Side-chain substitutions in a minibinder against a DUF3368 domain

The site on this DUF3368 domain-containing protein, from unclassified Candidatus Bathyarchaeota, posed a problem of mixed chemistry. Its helices and loops placed leucines and phenylalanines close to arginines, aspartates and glutamate, so a binder had to cover nonpolar surface while accommodating both signs of charge. All structures and outcomes reported here came from computation, and no affinity was measured.

Target sequence: MIVSNTSPLIVLKKARAIMLLTELFKEILIPSAVWSELKVREEEFFKRLEGLRITEVGDRRLVNALALTVDLGEAEAIALSLETDVPLLIDDLKGRRIARRMGVRIIGSLGVLALAKRNGLVDCVKPYIDRFLAEGYYLDKRLVEEFLKALDEA

Starting 68-residue binder: MLSRPPTGEDFYNSFKEAEKTMTTAQQVRDFKREQIELHKDNVESASDFDIFLFVLDALIERLEALEQ

Modelled complex:
């Protein structure tokens, strides 16, 4: 299982990699605030996604405290990950910092690609990185080369 | 403090320097821990930082294999 924030789901969907996430983790837990964000433009895709579970956060006091610093979706995702002891998929810098300080295990969208390759779900991650770049995500090209070398693709 | 957030180029250069100068897995583990602490509050790109940490992990694994 994995808890997810909003933006990694959108990024992985646009890169045609969302099924890698469900194959790796089986169930994707999202709090209500994350679902509300997805409903704005992504409802048709995500409501049909098998393994996506809308999960209520119990610790509303923690959510309210976190929401002073990060948005509500991130606050609920961090709180849910803590109370379930499940890793958090999050790409946002501030959200990652807070999650790490609270002892939450985190992974990013690029970490999902690396893990999928290492588990034999894909032969190459380069096509997915190319789609990230085509969607306007900035990645340093020399770092990408080192990433691909570490995965035996360069 | 007043220094600019590190860029992907900064992370690339830091990785290449570590690759050139560090000879043990423990040196790279210590360096990775320091980089996480140093940049926990201030990087320009989480994605470039993730790649940086991943290639440091790959370097650790490579050095561990040599140390076996």
């Amino acid at each position: 299982m994995i808890v997810s924030n909003t933006s990694p789901l959108i990024v992985l969907k646009k890169a045609r990699a969302i099924m890698l996430l469900t194959e790796l983790f089986k169930e994707i837990l999202i709090p209500s605030a994350v679902w509300s964000e997805l409903k704005v433009r992504e409802e048709e895709f995500f409501k049909r996604l098998e393994g996506l579970r809308i999960t209520e956060v119990g610790d509303r006091r923690l959510v309210n405290a976190l929401a002073l610093t990060v948005d509500l979706g991130e606050a609920e995702a961090i709180a849910l990950s803590l109370e379930t002891d499940v890793p958090l998929l999050i790409d946002d810098l501030k959200g990652r910092r807070i999650a790490r300080r609270m002892g939450v295990r985190i992974i990013g969208s690029l970490g999902v690609l690396a893990l999928a390759k290492r588990n034999g779900l894909v032969d190459c991650v380069k096509p997915y990185i190319d789609r990230f770049l085509a969607e306007g995500y900035y990645l340093d090209k020399r770092l990408v080369e080192e990433f691909l070398k570490a995965l035996d693709e360069a | 403090m007043l220094s600019r957030p590190p860029t992907g180029e900064d992370f690339y250069n830091s990785f290449k320097e570590a690759e050139k100068t560090m000879t043990t897995a423990q040196q790279v583990r210590d360096f990775k821990r320091e980089q996480i602490e140093l940049h926990k509050d201030n990087v320009e790109s989480a994605s470039d930082f993730d790649i940086f940490l991943f290639v440091l992990d790959a370097l650790i694994e490579r050095l561990e294999a040599l140390e076996q």

The binder met the target through its first helix, its third helix and the loop preceding the third. Each mutant was made from, and compared with, the best design so far, called the template.

The binder was first changed by F15→Y and I51→K. F15, in the first helix, had rested against target E146, and I51, in the third, against target L110, L143 and F147. What followed for predicted binding was severe impairment. No reliable bound arrangement emerged. Burying a lysine charge among nonpolar side chains was a likely cause, although the effect of the tyrosine could not be separated.

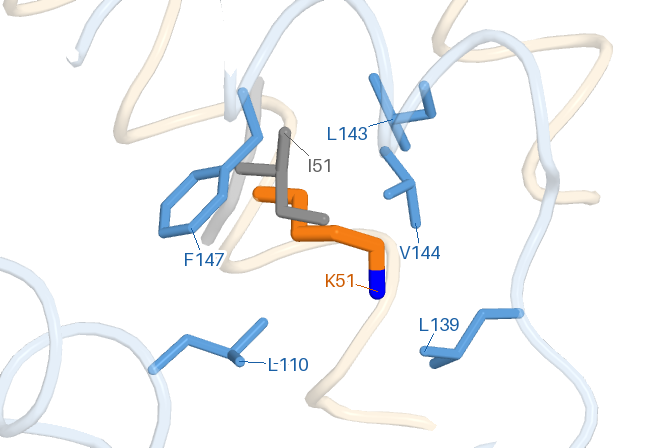
I51→K near target L110, L139, L143, V144 and F147, with the old side chain gray, the new one orange and target residues blue. In every panel, a dashed line is a polar contact in that particular model; the description keeps to bonds found in a majority of the models.

The next mutant combined D50→Q and V55→Y in the third helix. D50 had formed a salt bridge with target R96 while lying near the like charge of target D91, and V55 had touched target E146. After these substitutions, the modelled affinity was much lower, and the binder could not be placed with confidence. The lost charge pair or crowding by the larger tyrosine might have been responsible.

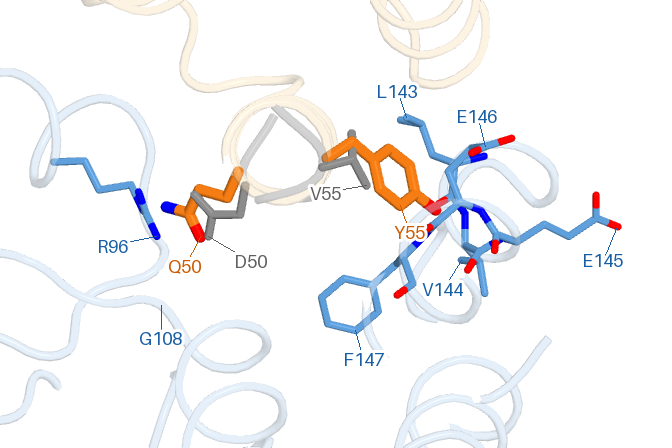
D50→Q and V55→Y laid onto the template's pose, near target R96, G108, L143, E146 and F147.

E44→W replaced a loop glutamate that had only grazed target L93. The predicted outcome was no change in affinity. The tryptophan found no stable contact, which suggested that its large ring had little to cover from this position.

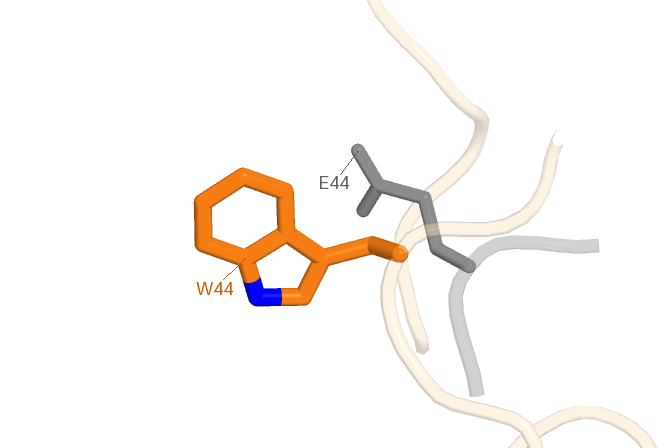
E44→W, with no target residue close enough to draw.

The binder was then changed by D50→K alone, reversing the charge that had paired with target R96 beside target D91. A large impairment of predicted binding followed, with no dependable model of the complex. Lysine could in principle have paired with D91, but repulsion from R96 may have outweighed that attraction.

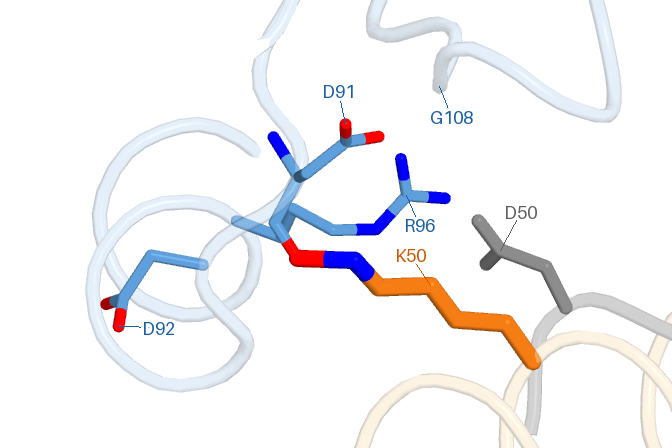
D50→K near target D91, D92, R96 and G108.

G8→I placed a branched side chain in the first helix, where glycine had made marginal contact with target D140 and L143. After this substitution, the computed affinity was far lower, and the binding mode was uncertain. The helix probably approached the target too closely there to admit an isoleucine.

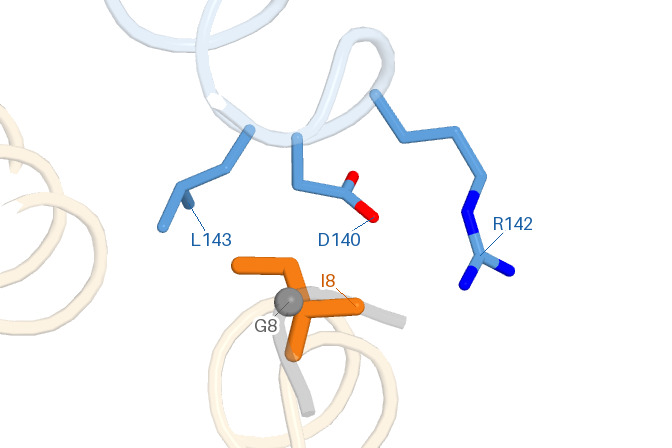
G8→I near target D140, R142 and L143.

E44→R reversed the charge of the loop residue that skimmed target L93. The predicted outcome was essentially unchanged affinity. Arginine made no lasting contact, and binder F54 lost its packing against target R118. Since glutamate, tryptophan and arginine performed alike, position 44 appeared to lie outside the working interface.

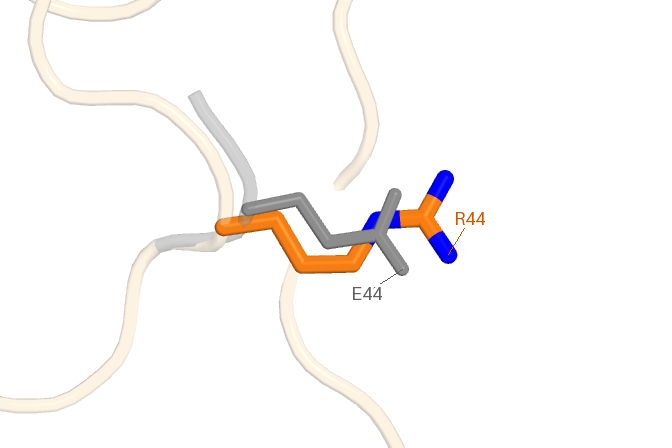
E44→R, with no target residue within drawing range.

In the third helix, the binder was changed by S47→M. The serine had scarcely reached target L110 and L139. What followed for predicted binding was enhancement, and this mutant became the template. Methionine packed against target V11, F132 and L139, while binder I51 also gained contact with L139. The long, flexible side chain probably filled nonpolar space that serine had left empty.

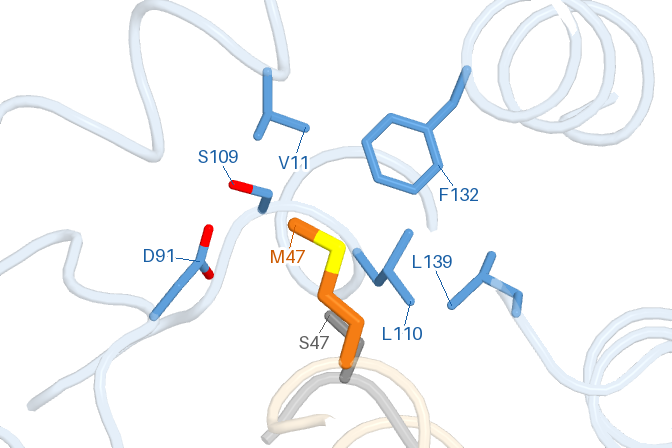
S47→M near target V11, D91, S109, L110, F132 and L139.

Y12→F removed the hydroxyl from a first-helix ring lying against target R142, L143 and E146. Afterwards, the expected affinity was about the same. Phenylalanine kept all these contacts, implying that the ring did the packing and the hydroxyl added little.

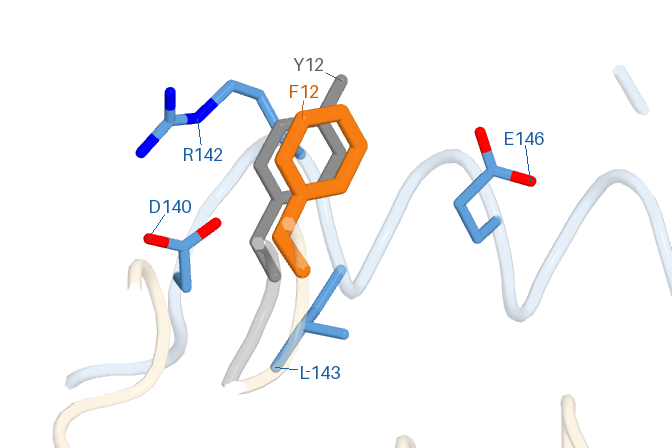
Y12→F near target D140, R142, L143 and E146.

E9→R altered a first-helix glutamate that packed against target R142, formed a salt bridge with it, and hydrogen-bonded through its own backbone to target D140. The predicted outcome was no appreciable change in affinity. Arginine retained the backbone bond and the packing, and formed a salt bridge with D140 while sitting near the like charge of R142. One charge pair seemed to have been traded for another.

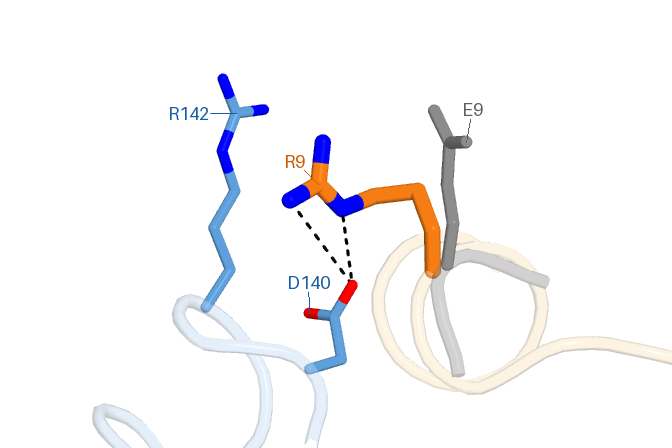
E9→R beside target D140 and R142.

The binder was next changed by E9→N, which neutralized the same partner of target R142 and D140. This had no net effect on predicted binding. Asparagine kept only the backbone hydrogen bond to D140. All three residues tried here shared that bond, so the main chain probably mattered more than either salt bridge.

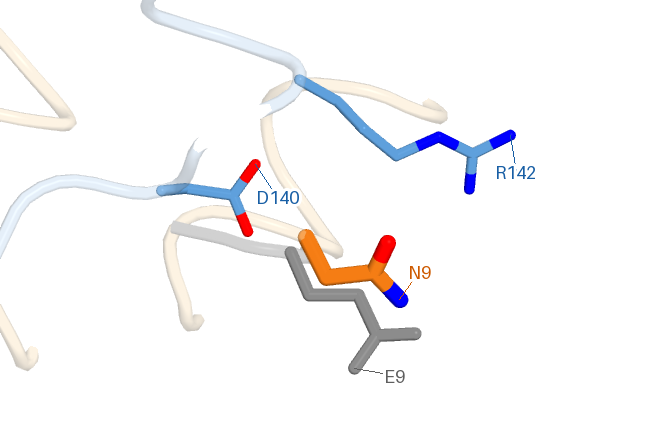
E9→N beside target D140 and R142.

K40→A and S45→N were introduced together in the loop. K40 had lain against target R97, near the like charge of target R101, and S45 had lightly touched target Y138. After these substitutions, the modelled affinity was higher, and both were carried forward in the template. A40 still touched R97, N45 hydrogen-bonded to the backbone of Y138, and binder D41 gained packing against target K94. Relief of repulsion and the new hydrogen bond were both plausible contributors, but neither was tested alone.

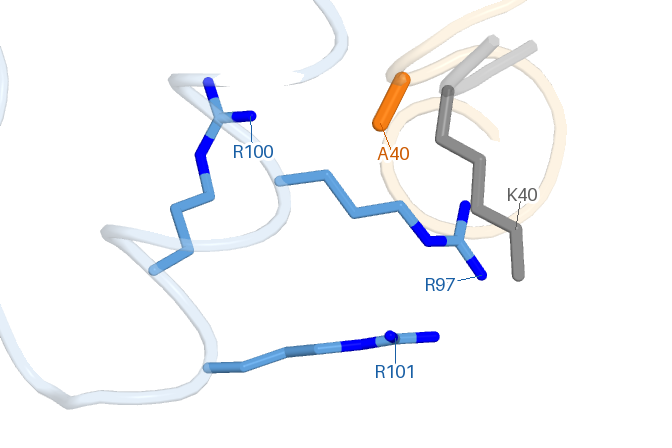
K40→A near target R97, R100 and R101.

N13→D added a negative charge at a first-helix position with no steady partner on the target. The predicted outcome was similar affinity. Aspartate likewise stayed out of contact, presumably too distant for its charge to matter.

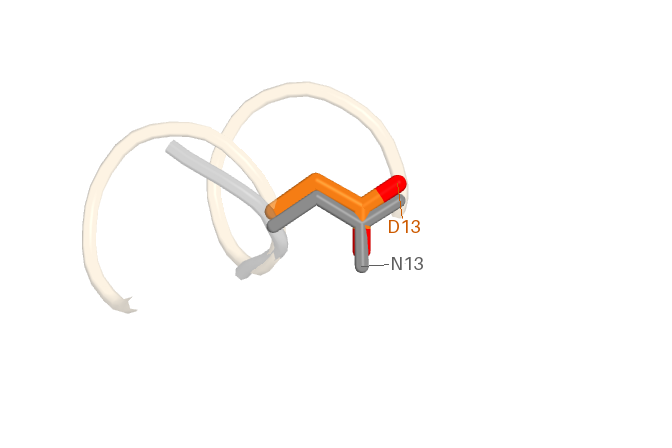
N13→D, with no target residue near enough to show.

The binder was then changed by D50→E and F54→Y. D50 had paired with target R96 near target D91, and F54 had packed against target A114, F147, A150 and L151. No net effect on predicted binding followed. E50 lost the salt bridge and remained near D91, but hydrogen-bonded to the backbone of target G108 and G111 and packed against target G108 and L110. Y54 preserved the ring contacts and added a hydrogen bond to target R118. The new bonds may have offset the lost charge pair and the cost of burying polar groups.

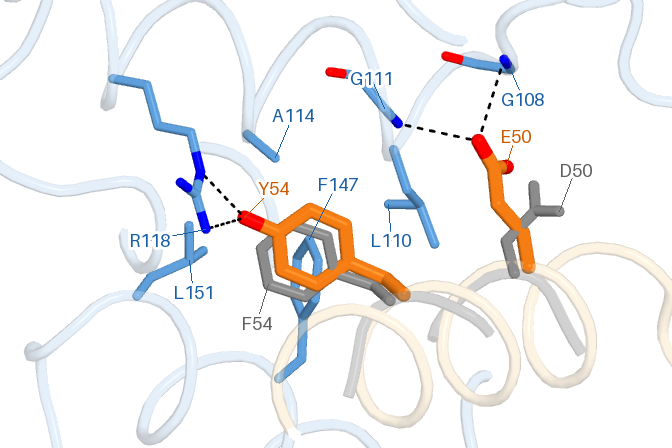
F54→Y and D50→E near target G108, L110, G111, A114, R118, F147 and L151.

D50→F put an aromatic ring in place of the aspartate situated between target R96 and D91. After this substitution, the computed affinity was higher, and the mutant became the template. F50 packed against target D91, L93 and R96, and binder M47 gained contact with D91. Contacts from binder D41 to target K94 and from binder I51 to target V144 were lost. The ring probably covered surface without being repelled by either charge, making the salt bridge dispensable. Neutrality alone might not suffice, given the glutamine mutant, though V55→Y confounded that comparison.

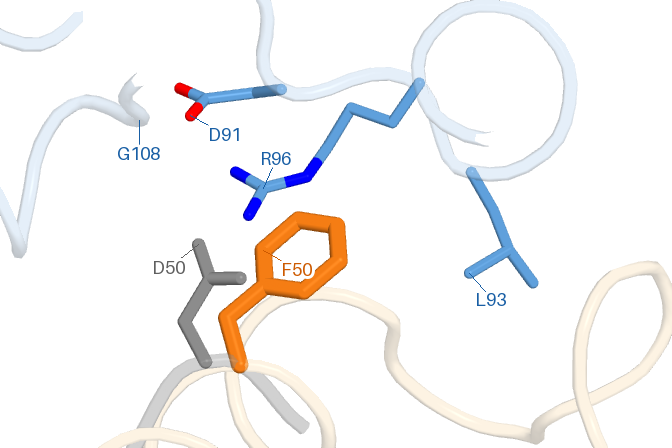
D50→F near target D91, L93, R96 and G108.

F49→V shortened the neighbouring third-helix residue, which lay against target L93. The predicted outcome was a large loss of affinity. Valine still touched L93, but binder N45 lost its hydrogen bond to target Y138, and binder M47 and D48 lost packing against target D91 and D140, respectively. Binder E37 gained a salt bridge with target R97, and M47 gained contact with target F132. These scattered changes suggested that the ring had helped position the loop and helix, although the contacts alone did not explain so large a loss.

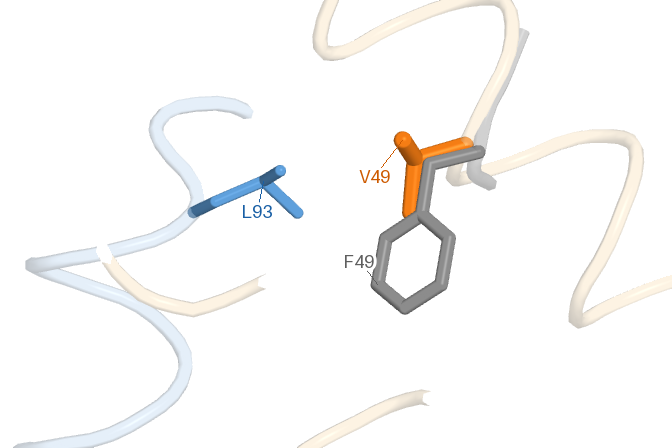
F49→V beside target L93.

The binder was changed by S14→A at a first-helix position that made no persistent contact with the target. This had no net effect on predicted binding. Alanine also stayed clear of the target, and binder K16 no longer lay near the like charge of target K149, with no evident benefit.

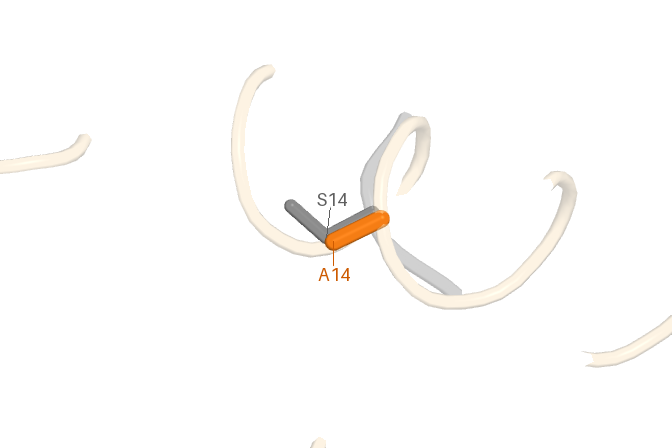
S14→A, with no target residue close enough to draw.

E17→F replaced another first-helix residue that lacked a regular target partner. Afterwards, the expected affinity was about the same. The ring made no stable contact, K16 of the binder again drew away from target K149, and binder E61 lost its salt bridge with target R118. That bridge therefore seemed to contribute little.

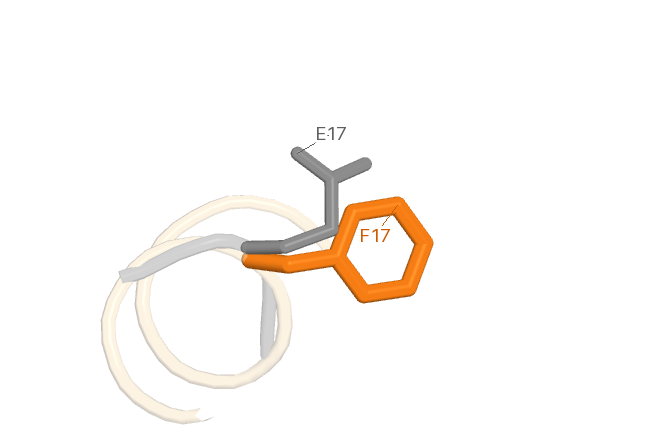
E17→F, with no target residue within drawing range.

Y12→L and I51→A reduced side-chain size in both contacting helices. Y12 had packed against target R142, L143 and E146, and I51 against target L110, L139, L143 and F147. The predicted outcome was a loss of affinity. L12 no longer reached E146, and A51 merely brushed L110 and L139. Binder N45 and D48 gained packing against target Y138, and binder M47 against target F132, but the hydrogen bonds from binder E9 and N45 to target D140 and Y138 disappeared. A cavity at position 51 was a likely cause, though the loss of the ring at 12 could also have contributed.

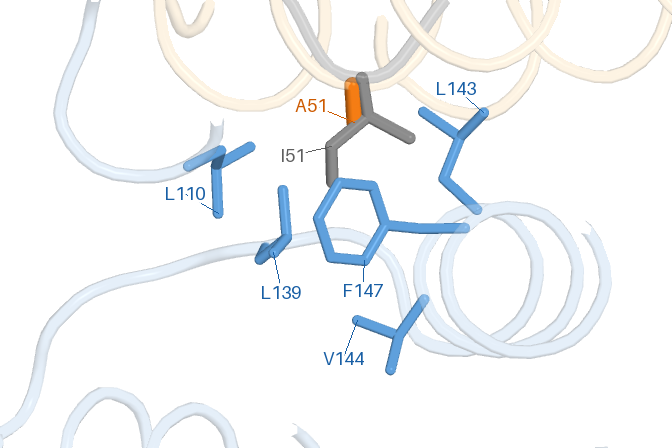
I51→A near target L110, L139, L143, V144 and F147.

The best design carried K40→A, S45→N, S47→M and D50→F. Its interface was modelled with confidence, and its predicted binding was far better than that of the starting binder.

Final sequence: MLSRPPTGEDFYNSFKEAEKTMTTAQQVRDFKREQIELHADNVENAMDFFIFLFVLDALIERLEALEQ

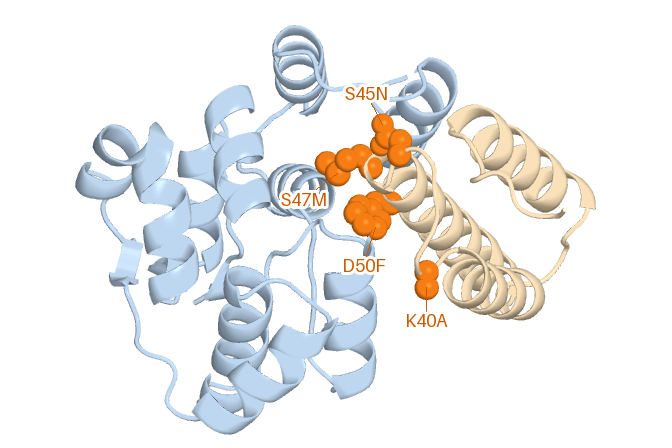
The final complex, with the target pale blue, the binder pale orange and the side chains that differ from the start shown as orange spheres.

The predictions favored a binder with a largely nonpolar third-helix face. This meant methionine at 47, which settled against target D91 and L110 in the final model, and phenylalanines at 49 and 50, beside target L93 and, for F50, target R96. It also included isoleucine at 51 against target L110, L139, L143 and F147, and an aromatic ring at 54 against target A114, F147, A150 and L151. In the first helix, the models supported glycine at 8, a ring at 12 and a backbone hydrogen bond from 9 to target D140. In the loop, they favored alanine at 40 together with asparagine at 45. Binder positions 13, 14, 17 and 44 were indifferent to the substitutions tried. The predictions argued against bulk at 8, positive charge at 50 and valine at 49, and, on the weaker evidence of double mutants, against a charged or very small side chain at 51.